# Side-chain replacements in an antibody Fv designed against a Collinsella Bro-N domain-containing protein

The target is a Bro-N domain-containing protein from Collinsella.

Target sequence: MDSRDIEKWRVELDSYANVEDGVEYWLARDLMEPMGYTRWENFAEVVKRAKVSCETNKTPVDSHFRDTTKMITAGVAARAVKDYKLTRYACYLIAQNGDSNKQEIALAQAYFAVQTRRFHRSPG

Starting Fv, with the heavy and light chains each numbered sequentially: VH: EVQLVQSGAEVKKPGASVKVSCKASGYNFTEHRMHWVRQAPGQGLEWIGGISPLFDSTIYRRKFQGRVTMTADTSTSTVYMELSSLRSEDTAVYYCARKIKRELDYWGQGTLVTVSS VL: DVQVTQSPSSLSASVGDRVTITCRSSQSLLNVSGIYVLSWYLHKPGKAPQLLIYEASNRFSGVPDRFSGSGSGTDFTLTISSLQPEDFATYYCMQSWGTPRTFGQGTKVEIK

This is the structural model for those sequences.
């Protein structure tokens, strides 16, 4: 896996990035398909493990994982469905807790680790 | 300029399979997922699924799971959709479409697949 | 699955008319960023469909100002303020809030 693979994927991941009050974030539901997940329940377990990793690293969970609720109407019943606003650090932890056999997960780790340093390094 | 050029029309009998191609140009092929949508005669548009050419990973609408296979060939910038066990209700125009974020921004010209006894 | 239903199924109009097409979803299409994940497409027989509106109200690149989208929650509208000859086509809404993506059944806009 090389830097050219990261760069090819950057277009998609950047397209999901949002900025609110100077803080960049991603939505967990937007990241499912890019990270190779088709079922919310499976991805939500990865997010849950990432929250545990955040606590283990002595970092405030609420600063990085903003739990939100949606209303879903299915037939005659209404049901709340979770999503998350995720900082770059949260997305990095999610990638670390994903299925390590998925190429998407390995590249996500690199993307979320390096993308905060957007300034090119000048040799001259 | 982005272009998606699809293979020509096909006539098939029930029970057969069809493989439709979609050749992409004008952008970096592996940077965008490709989705497939069909339109039966007199009907609206129906989403089938999509593929990442970078990861060769797919998502399929449940009704097509088990009958549809999508593949990508990065050396020719071409995606393929194969639909097996064809039925008369599979008669439709099949479109490939490039995904950007949550939308389908550029579409192929369509491929008519006719399934008749 | 999230369903979207369009109204009307067809309409007849003259060049210069204001045309309104509605799309109703089986659930709210609001995502947690406050964006309605609903798009509009134009389709002419024998041609590739074209993206017109994304996120309920944003015009895609190159789309003329006469096209506008609005709505919230479950109810969305595509408006063509002054119909042109090239606008006689079938229009579709699509939701991308959930998988599978689903389209409305289409609205055919015909010359009167």
């Amino acid at each position: 896996m090389d830097s050219r693979d990261i760069e090819k994927w950057r277009v998609e991941l950047d397209s999901y990035a949002n900025v609110e009050d100077g803080v960049e974030y991603w939505l967990a539901r937007d990241l499912m398909e890019p990270m190779g997940y088709t079922r919310w329940e499976n991805f939500a377990e990865v997010v849950k493990r990432a929250k545990v990793s955040c606590e283990t690293n002595k970092t405030p969970v609420d600063s990085h994982f903003r739990d939100t609720t949606k209303m879903i109407t299915a037939g005659v019943a209404a049901r709340a469905v979770k999503d998350y606003k995720l900082t770059r650090y949260a997305c990095y932890l999610i990638a670390q807790n994903g299925d390590s056999n998925k190429q998407e997960i390995a590249l996500a780790q690199a993307y979320f680790a390096v993308q905060t340093r957007r300034f090119h390094r000048s040799p001259g | 300029e982005v272009q998606l050029v699809q293979s020509g029309a096909e006539v098939k009998k029930p029970g057969a399979s069809v493989k439709v191609s979609c050749k992409a140009s004008g952008y970096n092929f592996t940077e965008h997922r490709m989705h497939w949508v069909r339109q039966a005669p007199g009907q609206g548009l129906e989403w089938i699924g999509g593929i990442s050419p970078l990861f060769d990973s797919t998502i399929y609408r449940r009704k097509f799971q088990g009958r549809v296979t999508m593949t990508a060939d990065t050396s020719t910038s071409t995606v393929y959709m194969e639909l097996s066990s064809l039925r008369s209700e599979d008669t439709a125009v099949y479109y490939c479409a490039r995904k950007i974020k949550r939308e389908l921004d550029y579409w192929g010209q369509g491929t008519l697949v006719t399934v008749s006894s | 699955d999230v369903q979207v239903t369009q109204s009307p199924s067809s309409l007849s109009a003259s060049v210069g008319d204001r045309v309104t097409i509605t799309c109703r979803s089986s659930q709210s299409l609001l995502n947690v960023s406050g964006i309605y994940v609903l798009s509009w497409y134009l389709h002419k027989p024998g041609k590739a469909p074209q993206l017109l509106i994304y996120e309920a109200s944003n015009r895609f690149s190159g789309v003329p100002d006469r096209f506008s989208g609005s709505g919230s929650g479950t109810d969305f509208t595509l408006t063509i303020s002054s119909l042109q000859p090239e606008d006689f086509a079938t229009y579709y809404c699509m939701q991308s809030w959930g998988t599978p993506r689903t389209f409305g059944q289409g609205t055919k806009v015909e010359i009167k």

All structures and binding outcomes described here are computed predictions, and none has been measured.

## 1. Heavy R33Y

The heavy R33Y replacement greatly reduces predicted affinity for the target. In the starting design, Arg33 of CDR-H1 forms salt bridges with target Glu12 and Glu33 and hydrogen bonds to the backbone of the latter. The mutant cannot be placed reliably on the target. Tyrosine has no positive charge to offer these acidic residues, which probably explains the loss, and arginine is retained.

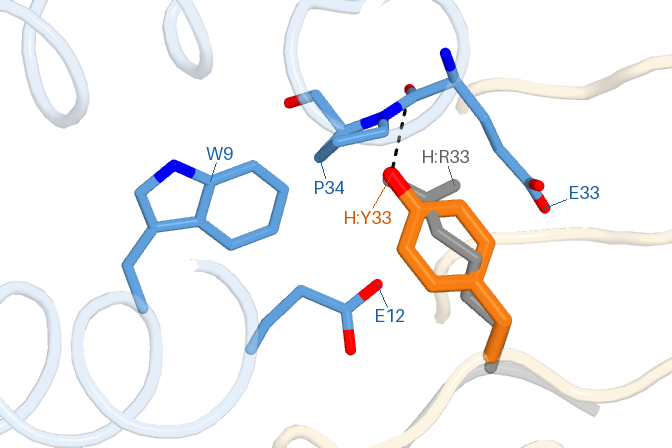
Heavy R33Y near target Trp9, Glu12, Glu33 and Pro34, with the old side chain in gray, the new one in orange and target residues in blue. Only one of the repeated predictions is pictured each time, with dashes for its possible hydrogen bonds; only those that persist from model to model count as bonds in the text.

## 2. Light S33W and W97D

With light S33W and W97D together, the Fv is predicted to bind much less readily. Ser33 of CDR-L1 originally hydrogen bonds to target Tyr25, while Trp97 of CDR-L3 rests against target Lys70. No dependable binding mode emerges for the mutant. Crowding at the first site and loss of an aromatic surface at the second are both plausible, but their effects cannot be separated. Neither replacement is kept.

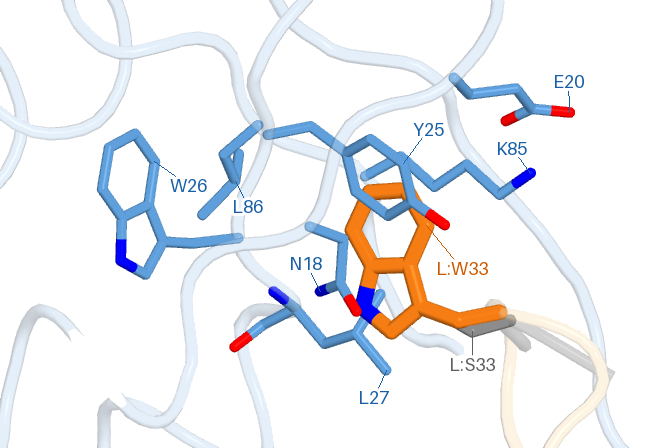
Light S33W, overlaid on the earlier design's pose, among target residues including Asn18, Tyr25, Leu27 and Lys85.

## 3. Light W97Y

With the best design so far, still the starting Fv, as the baseline, light W97Y sharply lowers computed affinity. The contact between light Trp97 and target Lys70 gives way to a complex of uncertain geometry. An aromatic ring alone therefore seems insufficient, and the size or shape of the indole may matter. Tryptophan stays.

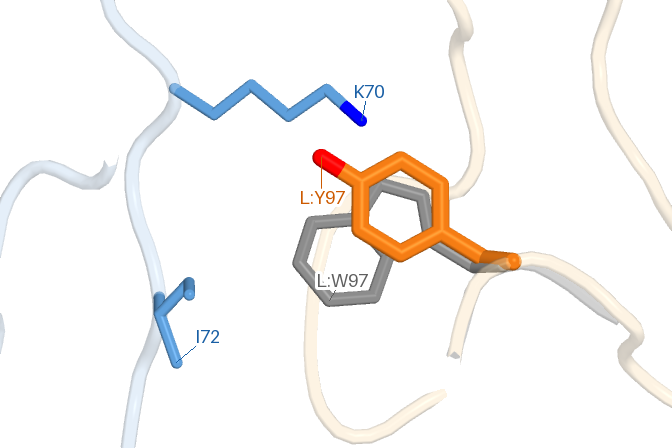
Light W97Y, superimposed on the earlier design's pose, beside target Lys70 and Ile72.

## 4. Heavy F55Y

Following heavy F55Y, predicted affinity decreases steeply relative to the best design so far. Phe55 of CDR-H2 lies against target Trp9 and the helical residues Gln103, Glu104 and Leu107. Tyrosine adds only a hydroxyl, yet the mutant has no well-defined position on the target. The site may lack either room or a hydrogen-bonding partner for that group, and the replacement is dropped.

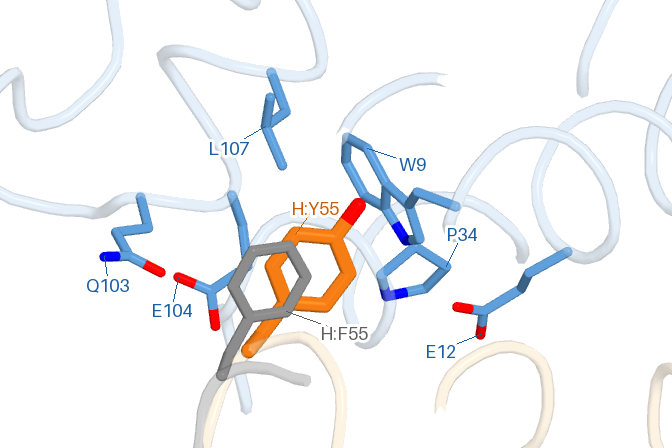
Heavy F55Y, laid onto the earlier design's pose, with target residues including Trp9, Gln103, Glu104 and Leu107.

## 5. Heavy R102G

The heavy R102G replacement severely reduces modelled affinity. Arg102 of CDR-H3 forms a salt bridge with target Asp30, which glycine cannot reproduce, and the mutant's placement is unresolved. Loss of this polar contact is a likely cause, perhaps compounded by a more flexible loop. The starting Fv remains the best design so far.

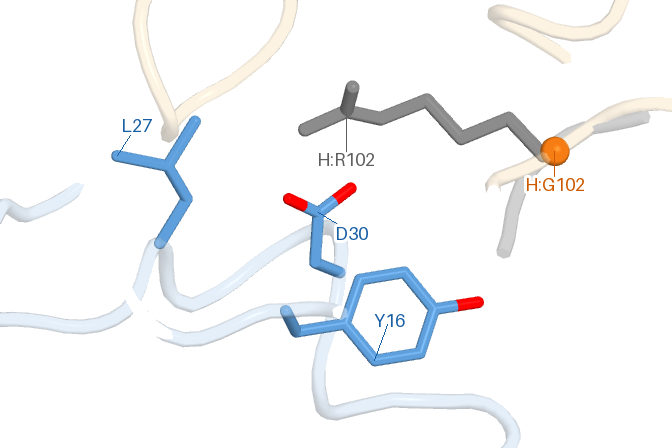
Heavy R102G, overlaid on the earlier design's pose, near target Tyr16, Leu27 and Asp30.

## 6. Heavy E31F

Carrying heavy E31F, the Fv is expected to bind less readily. Glu31 of CDR-H1 contacts Lys8 and Val11 on a target helix, whereas the mutant's structure is too uncertain to assign contacts to phenylalanine. Although no salt bridge is seen, a flexible acidic side chain may suit the neighbourhood of the lysine better than a bulky ring. Glutamate is retained.

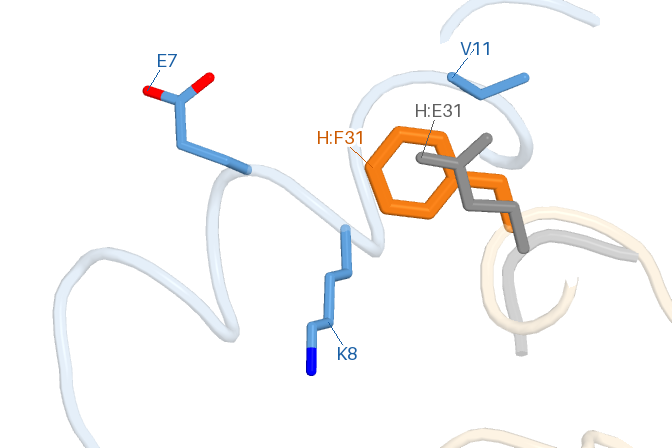
Heavy E31F alongside target Glu7, Lys8 and Val11.

## 7. Heavy R102Y

Against the best design so far, heavy R102Y raises predicted affinity. The salt bridge to target Asp30 becomes a hydrogen bond, and the new ring lies against both Asp30 and target Tyr16. Elsewhere, heavy Ile59 loses contact with target Glu33 and Thr38.

A positive charge thus appears unnecessary here. Unlike glycine, tyrosine preserves a polar link to the aspartate while adding aromatic packing, which may account for the gain. This mutant becomes the best design so far.

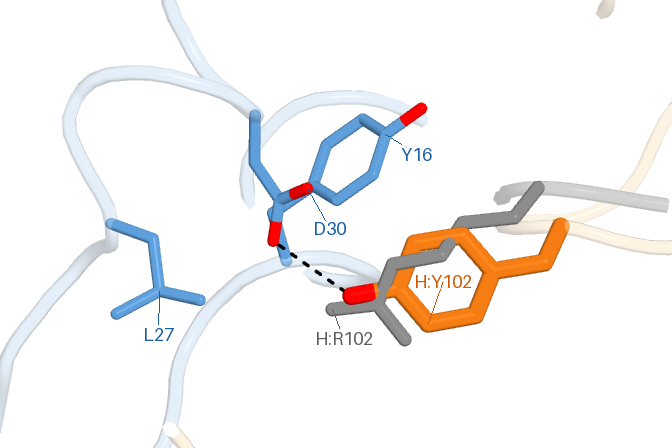
Heavy R102Y with target Tyr16, Leu27 and Asp30.

## 8. Heavy R33Y and light S33L

After heavy R33Y and light S33L, computed affinity falls far below that of the best design so far. The replacements remove the charge that pairs with target Glu12 and Glu33 and the hydroxyl that bonds to target Tyr25, and no credible arrangement of the complex results. Heavy R33Y was damaging alone and could explain the decline, so little can be inferred about light Leu33. Both are discarded.

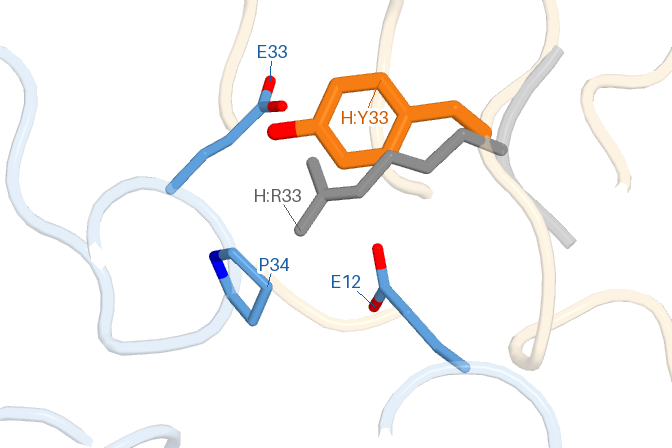
Heavy R33Y, superimposed on the earlier design's pose, near target Glu12, Glu33 and Pro34.

## 9. Light S33A

The light S33A replacement enhances predicted affinity. Serine's hydrogen bond to target Tyr25 is exchanged for packing of the alanine against target Tyr25 and Leu27. Heavy Lys99 also gains a salt bridge with target Glu12, while light Trp97 loses a contact with target Ile72.

The hydrogen bond seems dispensable, and a small nonpolar group may better match this strand surface, although the more distant shifts could contribute. Light S33A is carried forward with heavy R102Y.

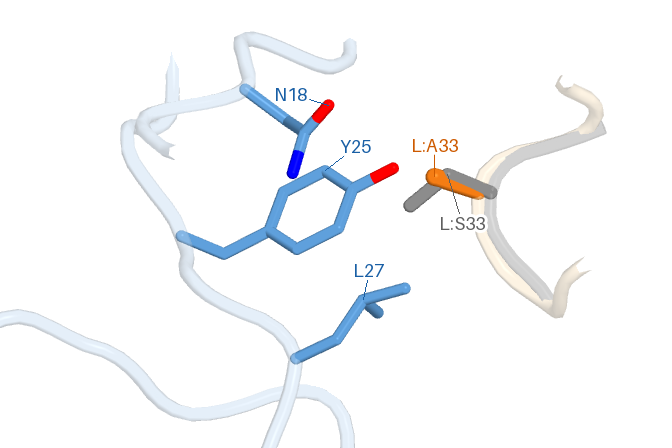
Light S33A beside target Asn18, Tyr25 and Leu27.

## 10. Heavy T30A and Y102L

With heavy T30A and Y102L, the Fv is modelled as binding far less readily. In CDR-H1, Thr30 only grazes target Lys8, whereas alanine settles against it. Heavy Leu102 still meets target Tyr16 but loses the packing and hydrogen bond to Asp30, and heavy Arg33 loses its packing and salt bridge with target Glu33.

New contacts from heavy Leu54, heavy Ile59 and light Trp97 do not compensate. The lost link to target Asp30 would fit the other results at heavy position 102, but neither replacement is tested alone. Neither is kept.

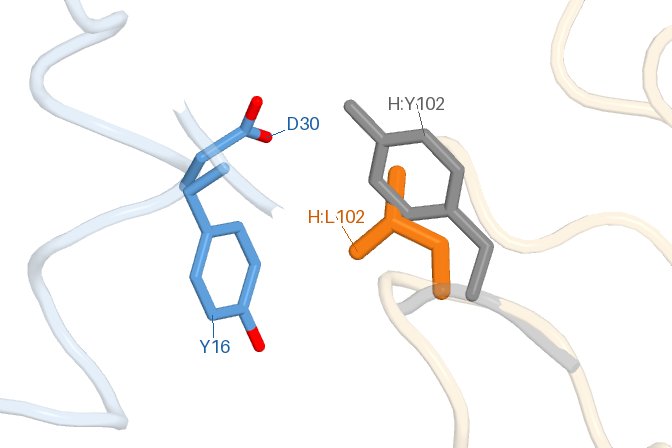
Heavy Y102L near target Tyr16 and Asp30.

## 11. Light T99F

Compared with the best design so far, light T99F keeps predicted affinity at about baseline. Thr99 of CDR-L3 has no persistent contact with the target, while phenylalanine reaches target Glu33. Heavy Ile59 also gains contact with target Thr38, and heavy Lys101 hydrogen bonds to the backbone of target Ser15. These added contacts do not explain the unchanged outcome, and the mutant is not adopted.

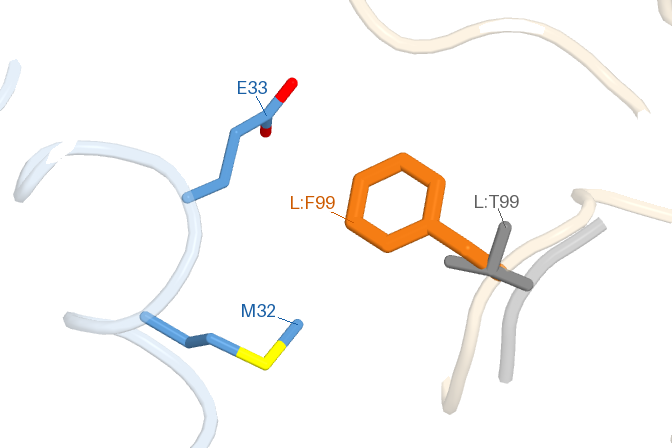
Light T99F next to target Met32 and Glu33.

## 12. Heavy F55Q

Expected affinity following heavy F55Q decreases greatly from that of the best design so far. There, heavy Phe55 contacts target Met1, Trp9, Gln103, Glu104 and Leu107; with glutamine, the Fv finds no reliable orientation. Taken with the tyrosine mutant, this suggests that the site prefers a nonpolar ring and tolerates polar groups poorly. Phenylalanine stays.

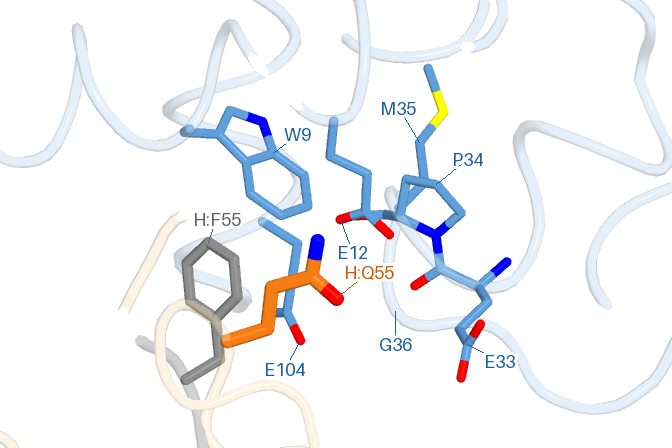
Heavy F55Q, laid onto the earlier design's pose, among target residues including Trp9, Glu12, Pro34 and Glu104.

## 13. Light S28G

The light S28G replacement is essentially neutral with respect to predicted affinity. Ser28 of CDR-L1 makes no lasting contact, and glycine merely brushes target Thr73, while light Trp97 regains contact with target Ile72. The position is probably too peripheral for this change to matter, and serine is retained.

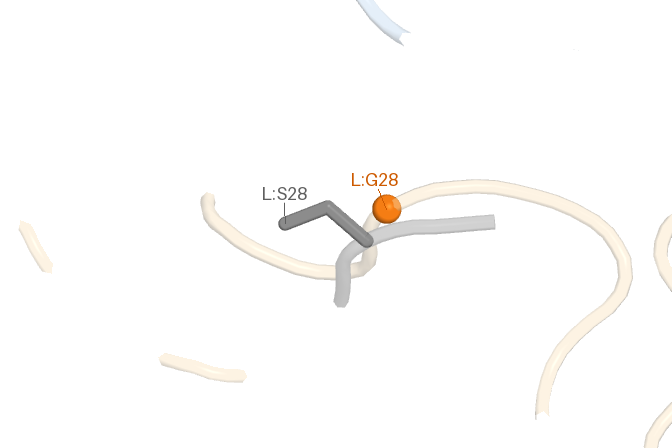
Light S28G, with no target residue near enough to be drawn.

## 14. Light V32L and T99F

Bearing light V32L and T99F, the Fv is predicted to bind more readily. In CDR-L1, Leu32 keeps valine's contacts with target Leu27, Thr68 and Asp83, gives up Lys70 and adds Tyr84 and Lys85. Light Phe99 lies against target Met32 and Glu33, where threonine made no stable contact. Heavy Ile59 gains contact with target Thr38, and light Ala33 loses target Tyr25.

Because T99F alone was neutral, the longer reach of leucine across the target's strands is a plausible source of the gain. V32L is not tested alone, however, so the two may act jointly. Both are kept.

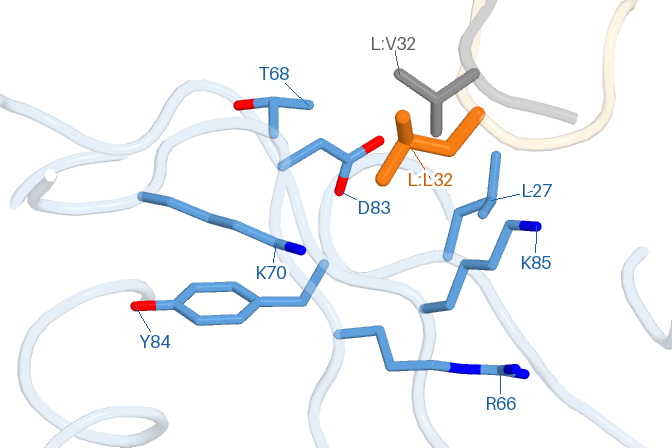
Light V32L among target residues including Leu27, Thr68, Asp83, Tyr84 and Lys85.

## The final design and the target's preferences

The best design overall combines heavy R102Y with light V32L, S33A and T99F. Its predicted binding is far better than that of the starting Fv, and its interface is modelled with confidence.

Final Fv: VH: EVQLVQSGAEVKKPGASVKVSCKASGYNFTEHRMHWVRQAPGQGLEWIGGISPLFDSTIYRRKFQGRVTMTADTSTSTVYMELSSLRSEDTAVYYCARKIKYELDYWGQGTLVTVSS VL: DVQVTQSPSSLSASVGDRVTITCRSSQSLLNLAGIYVLSWYLHKPGKAPQLLIYEASNRFSGVPDRFSGSGSGTDFTLTISSLQPEDFATYYCMQSWGFPRTFGQGTKVEIK

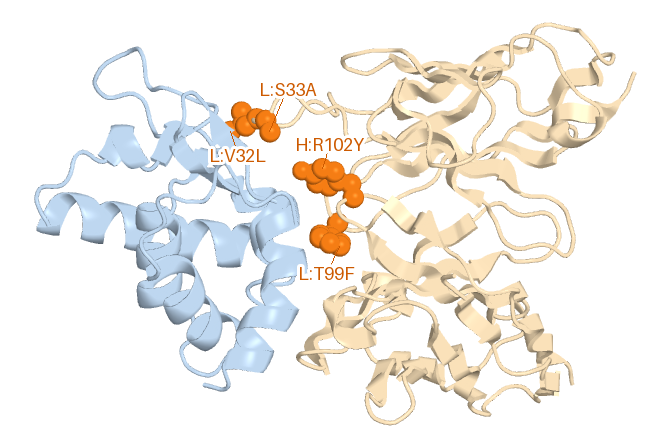
The whole final complex, with the target in pale blue, the Fv in pale orange and the side chains that differ from the start as orange spheres.

On the heavy chain, the predictions favor arginine at position 33 against target Glu12 and Glu33, and phenylalanine at 55 against the patch around target Trp9 and Leu107. At heavy 102 they favor a side chain that bonds to target Asp30, with tyrosine, which also contacts target Tyr16, the best of those tried.

On the light chain, they favor a small nonpolar residue at 33, and leucine at 32 in combination with phenylalanine at 99. Tryptophan is preferred at light 97, although its partner varies and is target Arg29 in the final complex.

The changes to avoid, on these predictions, are exchanging heavy Arg33 for an uncharged ring, introducing polar groups at heavy 55, giving up the polar contact at heavy 102, placing phenylalanine at heavy 31 and shrinking light Trp97.